# An antibody Fv against a halobacterial DUF3194 protein

Target, a DUF3194 domain-containing protein from Halobacteria: MPTDDEVVATASEAAEGMIFSRYKRSAVRDLDITVGFEDGILDIDIYLNPPDDADPDPEAVVEEAIQAAESAVDELFADE

Starting Fv: VH: QVQLQESGPGLVKPSETLSLTCTVSGFSVSFYNFHWVRQAPGKGLEWLGVILIEGKTYYNTPFTSRLTISVDTSKNQFSLKLSSVTAADTAVYYCARERSGALQHWGQGTLVTVSS VL: EIVLTQSPDFQSVTPKEKVTITCRASQSVDNLLHWYQQKPDQSPKLLIKHASTLESGIPSRFSGSGSGTDFTLTINSLEAEDAATYYCQQSYDFIPTFGQGTKLEIK

Predicted complex (target, then binder):
């Protein structure tokens, strides 16, 4: 069984990884990923201050990051 | 526990293709960026390339015509092929997982010697 | 290409001394500069990320400072096991570069 800390770290790392696969780090001035895991419920909140005229679209990148975090946590529980 | 392990032939003949695999355990290759870095004996670190989460690659300029990095998610592996090798390609080859721009986890390294 | 130039290339040092290594970037890299330690026959080990953040498990005698183009790694009271080669690395672009390395040896 993964610990709560392992779940939170896994989610945060996957979300961050997805964002920085889409944007180089110098282009993103603010990124805050907050992850909670309580009572078996994963809660992910992402604040992204993107580059001007960002490509890809920042809303889509945030959605991809959330999906990546959820998938990574699902794999963590499957790998026990 | 995150682990990376390089594997492949330790000896490669000139003009042939150097082929290495990095096997990853403790996490999925699908959620991270992975780098290859090499070090010639007695020399500094030389960055070779990166494969990003969705498969896009960037290669160090001198290697763009000879280097291919790929991922096999079903085996939780990524790999390096360097074609047309010479003695100058003799080095210890490292795979590494990126976190927040830094290379947080490294394999132990594997020496590849290019010799006739 | 962002070139990172370290100083010095080599330094012979005495235990308990304060040691300073510099890394200068050919253009601003903001705080996206990382430091590694490599002991003989070992893989590099991340020490400092984002100019000044100490990686978990790294002794507090190590610290980093700087931003933009000029960066410093400090070992506040050198220990014998700190004899190694140190590298800086930037992550400003998708293509990182490394400094040429600084070798520290114990007198």
């Amino acid at each position: 069984m993964p610990t709560d800390d392992e779940v939170v770290a896994t989610a945060s790392e996957a979300a961050e990884g997805m964002i920085f696969s889409r944007y180089k780090r110098s282009a993103v001035r603010d990124l805050d990923i907050t992850v909670g895991f309580e009572d078996g419920i994963l809660d992910i909140d992402i604040y992204l201050n993107p580059p001007d005229d960002a490509d890809p679209d920042p809303e889509a990148v945030v959605e991809e990051a959330i999906q990546a975090a959820e998938s990574a946590v699902d794999e963590l529980f499957a790998d026990e | 526990q995150v682990q990376l392990q390089e594997s492949g032939p330790g000896l490669v003949k000139p003009s042939e293709t150097l082929s290495l695999t990095c096997t990853v355990s403790g996490f999925s290759v699908s959620f991270y960026n992975f780098h290859w870095v090499r070090q010639a004996p007695g020399k500094g670190l030389e960055w070779l390339g990166v494969i990003l989460i969705e498969g896009k690659t960037y290669y160090n300029t001198p290697f763009t015509s000879r280097l291919t990095i790929s991922v096999d998610t079903s085996k939780n592996q990524f790999s390096l092929k360097l074609s047309s090798v010479t003695a100058a390609d003799t080095a210890v080859y490292y795979c590494a997982r990126e976190r927040s721009g830094a290379l947080q986890h490294w394999g132990q390294g594997t020496l590849v010697t290019v010799s006739s | 290409e962002i070139v990172l130039t370290q100083s010095p290339d080599f330094q012979s040092v005495t235990p308990k001394e304060k040691v300073t290594i510099t890394c200068r970037a050919s253009q601003s890299v903001d705080n996206l500069l990382h430091w590694y330690q490599q002991k003989p026959d070992q893989s590099p080990k991340l020490l400092i990320k984002h100019a000044s953040t100490l990686e978990s498990g790294i002794p507090s005698r190590f610290s980093g400072s700087g931003s933009g183009t000029d960066f410093t790694l400090t070992i506040n009271s050198l220990e014998a096991e700190d004899a190694a080669t140190y590298y800086c690395q930037q992550s400003y672009d998708f293509i990182p570069t490394f400094g040429q390395g600084t070798k520290l040896e114990i007198k």

The site was mostly helical. Target Ala14, Ala68, Ser71 and Ala72 formed a patch of small side chains, with acidic Glu13, Glu16 and Glu75 nearby. A second surface ran from Gly17 to Arg22, and the light chain met Tyr23 through Ser26. Antibody residues are labeled heavy or light and numbered sequentially along each chain; unlabeled residues belong to the target.

All structures and outcomes were computed, and none was checked by experiment. Each round was compared with the parent, the best design up to that point.

## Heavy CDR1 and CDR3 against the helices

Round 1 combined heavy Phe31Tyr and Ser100Asn. The phenylalanine had covered the alanine patch and Glu75, while the serine had hydrogen-bonded to Glu16 and, through its backbone, Arg25. Predicted affinity was higher, and both mutations were kept. Tyrosine preserved the packing and added hydrogen bonds to Glu75 and the Ala72 backbone; asparagine merely rested against Glu16. The new hydroxyl was the likelier contributor, though it was not tested alone.

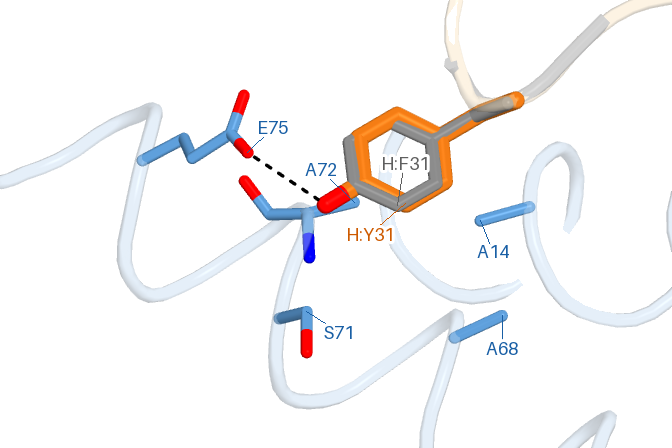
Heavy Phe31Tyr is shown with the old side chain gray, the new one orange, and target Ala14, Ala68, Ser71, Ala72 and Glu75 blue. Only one of the repeated predictions is pictured each time, with dashes for its possible hydrogen bonds; the text counts only contacts that most of the models share.

Round 2 made heavy Asn100Ser beside Glu16, heavy Gly101Thr at a position without steady contact, and light Asp93Gly, which removed a salt bridge to Lys24. The combination was computed to be strongly unfavorable and was dropped. No reliable binding geometry emerged, leaving the cause unresolved.

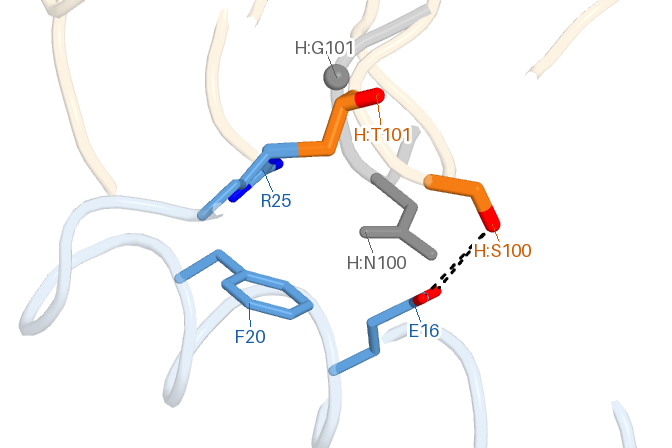
Heavy Asn100Ser and Gly101Thr appear with target Glu16, Phe20 and Arg25.

In round 3, heavy Tyr31Thr replaced the ring on the alanine patch, alongside heavy Gly101Ser and light Ser91Lys, whose original serine had grazed Arg25. The variant ranked far lower and could not be placed with confidence. Threonine may have been too small to cover the patch, and lysine may have been repelled by Arg25.

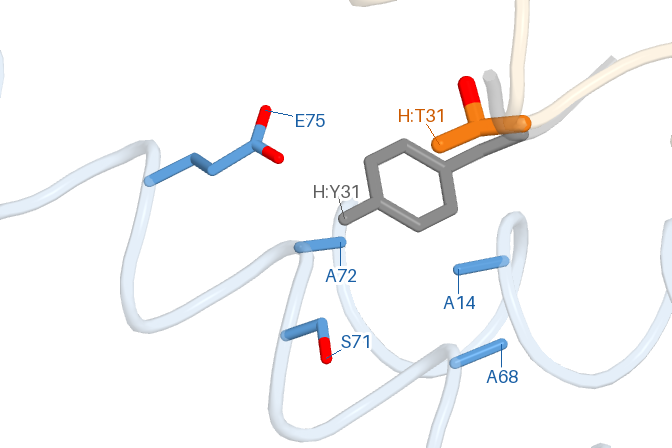
Heavy Tyr31Thr is overlaid on the parent's pose beside target Ala14, Ala68, Ser71, Ala72 and Glu75.

Round 4 paired heavy Asn100Ser, again at the Glu16 contact, with heavy Gln104Asp, where glutamine had no stable partner on the target. The pair was predicted to be severely damaging, and the parent stood. Extra negative charge might suit this partly acidic site poorly, but there was no dependable model to support that idea.

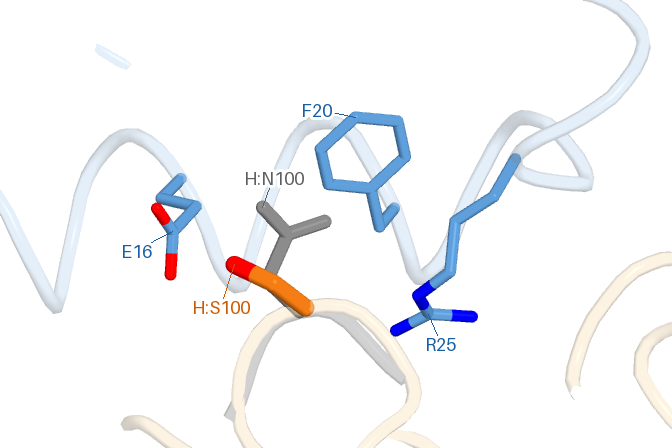
Heavy Asn100Ser is superimposed on the parent's pose with target Glu16, Phe20 and Arg25.

## The tip of heavy CDR3

Round 5 introduced heavy Ser30Lys, Arg99Leu and Gly101Thr. Of the old residues, only the arginine had steadily engaged the target, lying against Glu13 and forming salt bridges with Glu13 and Glu16. The set was computed to be favorable and became the parent. Lysine paired with Glu75, leucine retained the packing on Glu13, and threonine reached Phe20 and Arg25, although heavy Asn100 stopped packing against Glu16. The added contacts apparently outweighed the lost salt bridges.

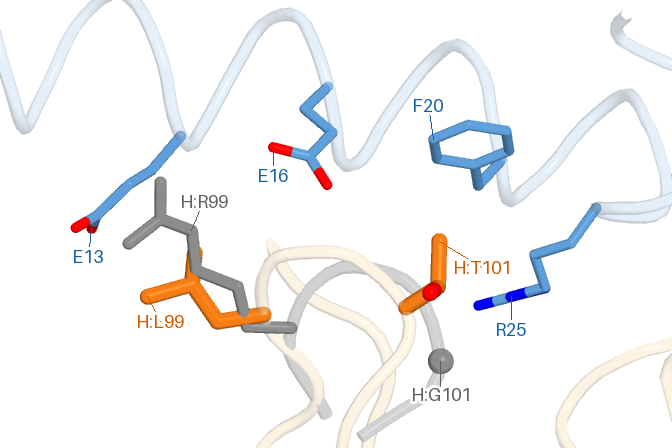
Heavy Arg99Leu and Gly101Thr are drawn with target Glu13, Glu16, Phe20 and Arg25.

Round 6 joined heavy Phe34Leu to heavy Asn100Ser. The phenylalanine had made no lasting target contact, and the asparagine's backbone had hydrogen-bonded to Glu16. This design ranked higher and was carried forward. Serine kept the backbone bond and added one from its hydroxyl to Glu16, while leucine stayed out of contact. Since the same reversion had appeared in losing combinations, any benefit probably depended on its surroundings.

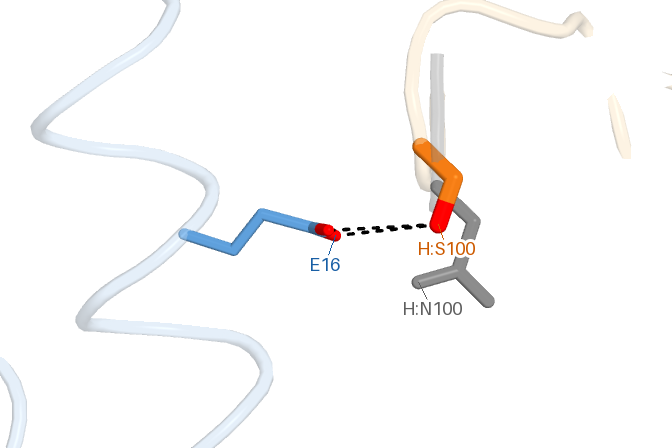
Heavy Asn100Ser is shown beside target Glu16.

Round 7 tested heavy Thr101Gln, at the contact with Phe20 and Arg25, and light Asp93Gln, at the Lys24 salt bridge. Predicted affinity was much lower, and neither was retained. The binding mode became uncertain; the longer, more polar glutamine may have fitted poorly where compact threonine had sat.

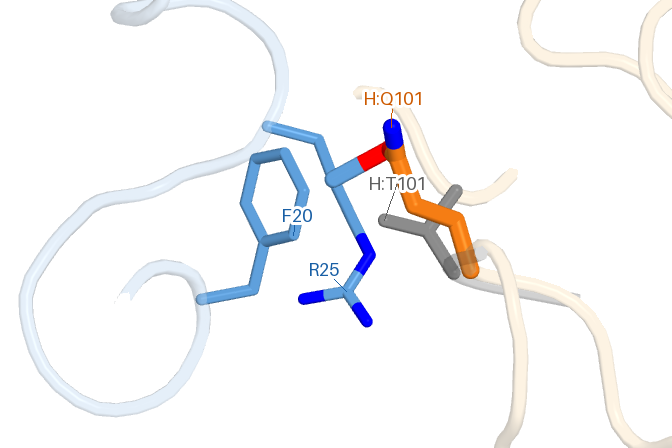
Heavy Thr101Gln appears with target Phe20 and Arg25.

## Heavy CDR2 and the neighboring loops

Round 8 made heavy Ile53His and Glu54Ile. The original isoleucine had lain across Gly17, Met18 and Ser21, and the glutamate had paired with Arg22. The variant ranked far below the parent. Histidine touched Gly17 and Met18 and hydrogen-bonded to the Met18 backbone, the new isoleucine met Met18, Ser21 and Arg22, and heavy Asn33 gained a bond to the Phe20 backbone. These contacts perhaps could not repay the loss of a salt bridge and the burial of a polar ring.

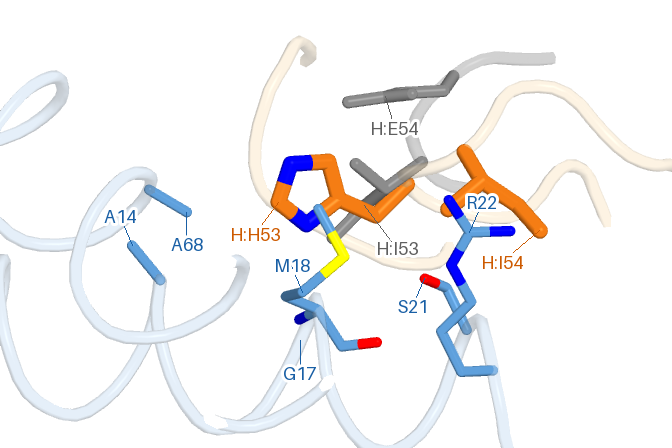
Heavy Ile53His and Glu54Ile are drawn among target residues including Gly17, Met18, Ser21 and Arg22.

In round 9, heavy Ile53Val shortened the side chain on that same surface, while heavy Gln104Asp and light Ile95Pro altered residues lacking steady target contacts. Together they were computed to be highly unfavorable and were discarded. Valine kept the isoleucine's partners, but heavy Thr101 lost Phe20 and light Phe94 lost Tyr23, suggesting that the other mutations had disturbed the CDR3 loops.

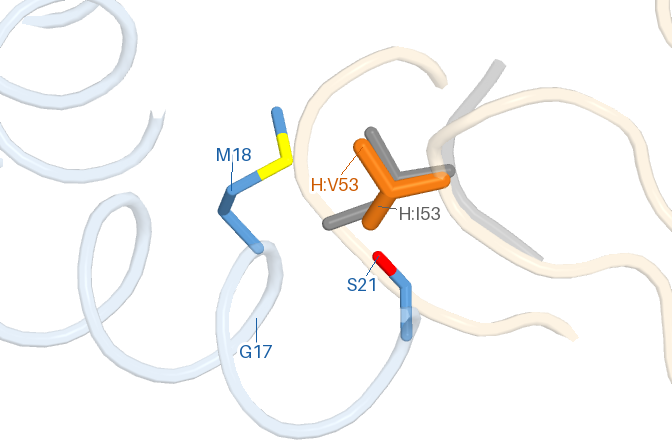
Heavy Ile53Val is shown against target Gly17, Met18 and Ser21.

Round 10 combined heavy Lys30Ala, removing the Glu75 salt bridge, with heavy Thr101Leu beside Phe20 and Arg25. Predicted affinity fell sharply, so the parent remained. No trustworthy complex was obtained, and either the lost charge or leucine's bulk could have been responsible.

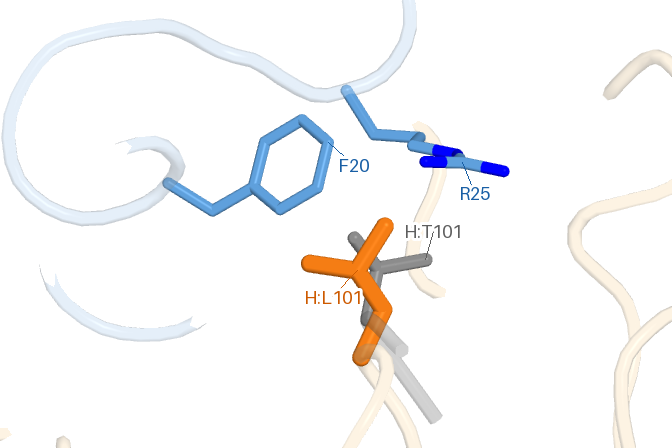
Heavy Thr101Leu appears beside target Phe20 and Arg25.

Round 11 changed the alanine-patch ring with heavy Tyr31Ile, the contact around Met18 with heavy Ile53Gln, and the partner of Lys24 with light Asp93Glu. The set was predicted to be very damaging and was rejected. Its placement was unreliable, but losing the ring and its hydroxyl was a plausible cost, as in round 3.

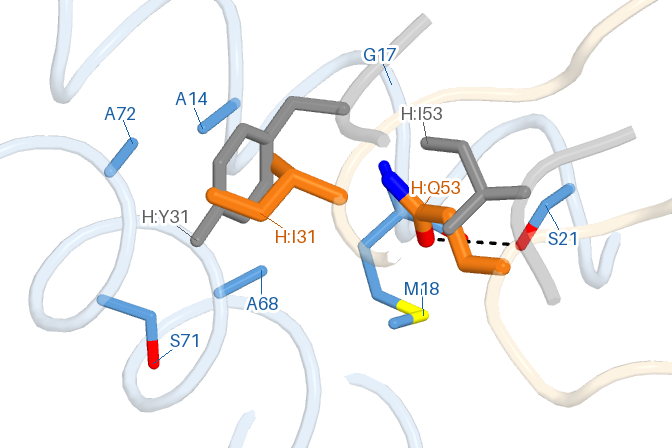
Heavy Tyr31Ile and Ile53Gln are drawn with target residues including Ala14, Met18, Ser21, Ala68 and Ala72.

Round 12 put heavy Ile53Pro at the contact with Gly17, Met18 and Ser21, light Asp30Asn at a position without a steady partner, and light Asp93Gly at the Lys24 bridge. The result ranked far lower and was set aside. Proline may have distorted heavy CDR2, although no convincing pose was available to show it.

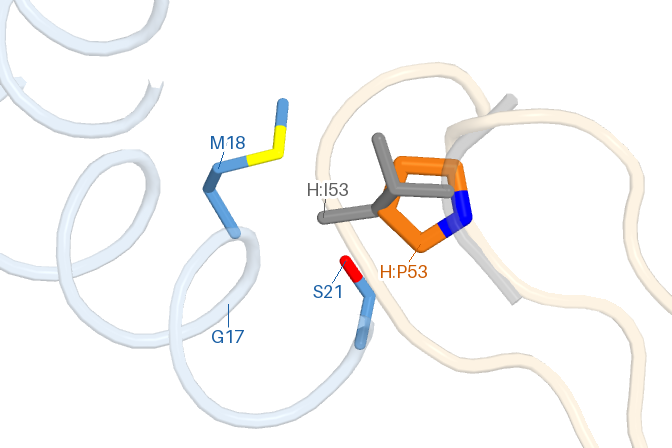
Heavy Ile53Pro is laid onto the parent's pose with target Gly17, Met18 and Ser21.

## Light CDR3 and the heavy-chain contacts

Round 13 comprised heavy Tyr32Arg, heavy Leu52His and light Ser91Asp. The tyrosine had packed against and hydrogen-bonded to Glu13, the leucine had rested on Ser21, and the serine had brushed Arg25. Predicted affinity was far lower than the parent's. Yet arginine formed a salt bridge with Glu13, aspartate formed one with Arg25, and histidine bonded to the Ser21 backbone. Meanwhile, hydrogen bonds from heavy Tyr31 to Ala72 and heavy Ser100 to Glu16 disappeared. Those losses, and the cost of stripping water from new charges, may have outweighed the gains.

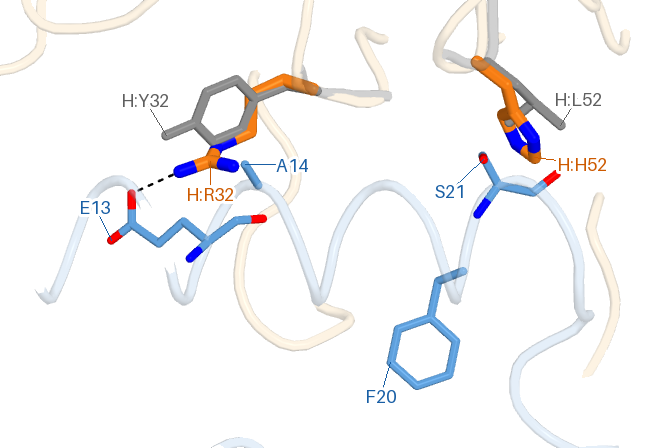
Heavy Tyr32Arg and Leu52His appear with target Glu13, Ala14, Phe20 and Ser21.

Round 14 brought together heavy Ile53Val on the surface around Met18, light Asp93Gly at the Lys24 bridge, and light Pro96Leu, whose proline had made no steady contact. The combination was predicted to be advantageous and became the parent. Valine preserved the packing, and contacts gathered around Arg25: the glycine backbone hydrogen-bonded to it, light Ser91 packed against it, the leucine grazed it, and heavy Glu98 gained a salt bridge to it. Heavy Ser100 lost its side-chain bond to Glu16. Both valine and glycine had appeared in losing variants, so the gain may have required a joint reshaping of light CDR3.

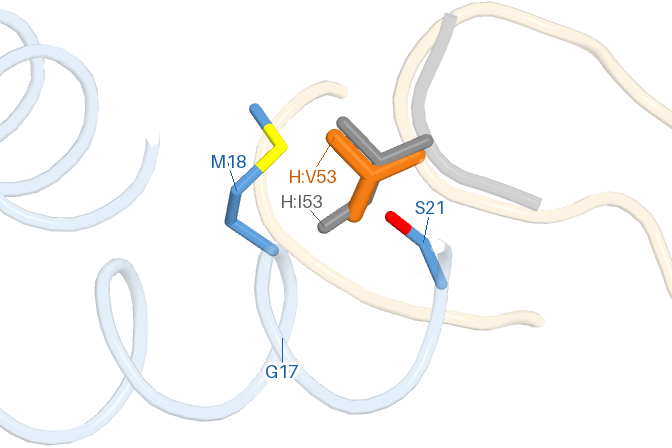
Heavy Ile53Val is drawn with target Gly17, Met18 and Ser21.

Round 15 made heavy Lys30Asn, heavy Tyr31Trp and light Ser91Trp. The lysine had paired with Glu75, the tyrosine had covered the alanine patch while bonding to Ser71, Ala72 and Glu75, and the serine had touched Arg25. The variant was computed to be markedly unfavorable and was not kept. It had no well-defined pose; crowding by the tryptophans and lost polar contacts were both possible causes.

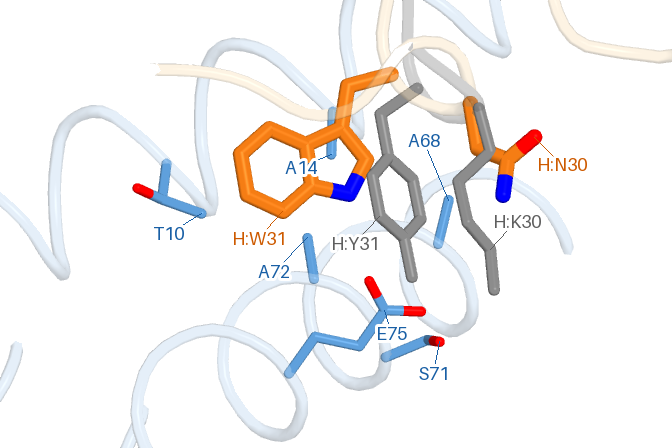
Heavy Tyr31Trp and Lys30Asn are overlaid on the parent's pose near target Thr10, Ala14, Ala68, Ser71, Ala72 and Glu75.

## The interface as a whole

The best design came from round 14 and ranked far higher than the start. It carried heavy Ser30Lys, Phe31Tyr, Phe34Leu, Ile53Val, Arg99Leu and Gly101Thr, with light Asp93Gly and Pro96Leu. Heavy position 100 had returned to serine.

Final Fv: VH: QVQLQESGPGLVKPSETLSLTCTVSGFSVKYYNLHWVRQAPGKGLEWLGVILVEGKTYYNTPFTSRLTISVDTSKNQFSLKLSSVTAADTAVYYCARELSTALQHWGQGTLVTVSS VL: EIVLTQSPDFQSVTPKEKVTITCRASQSVDNLLHWYQQKPDQSPKLLIKHASTLESGIPSRFSGSGSGTDFTLTINSLEAEDAATYYCQQSYGFILTFGQGTKLEIK

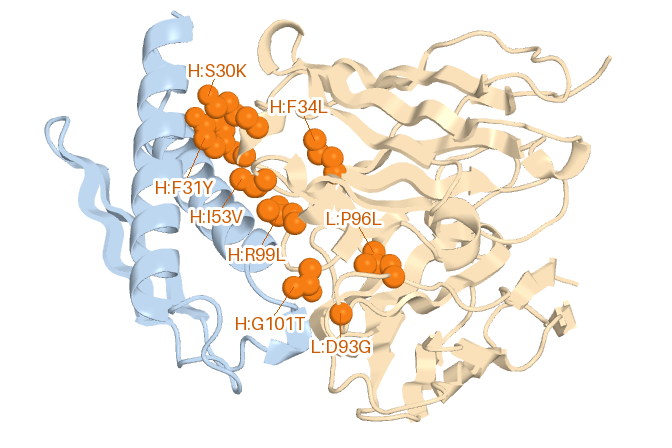
The final complex shows the target in pale blue and the Fv in pale orange, with side chains that differ from the start as orange spheres.

Although mutations were always tested in groups, the predictions favored a consistent arrangement. Heavy Tyr31 covered the alanine patch and bonded to its rim, beside a lysine at heavy 30 for Glu75. Heavy Tyr32, Arg97 and Leu99 held Glu13, and heavy Ser100 met Glu16. Aliphatic residues at heavy 52 and 53 suited the surface around Ser21, with an acid at heavy 54 for Arg22. Arg25 was enclosed by acidic heavy Glu98, compact heavy Thr101 and small residues at light 91 and 93, while light Leu32, Tyr92 and Phe94 covered the stretch from Tyr23 to Ser26.

The predictions disfavored combinations that replaced heavy Tyr31, put polar residues or proline at heavy 53, enlarged heavy Thr101, introduced aspartate at heavy 104, or placed charge or bulk at light 91, even where the modeled complex gained salt bridges or hydrogen bonds.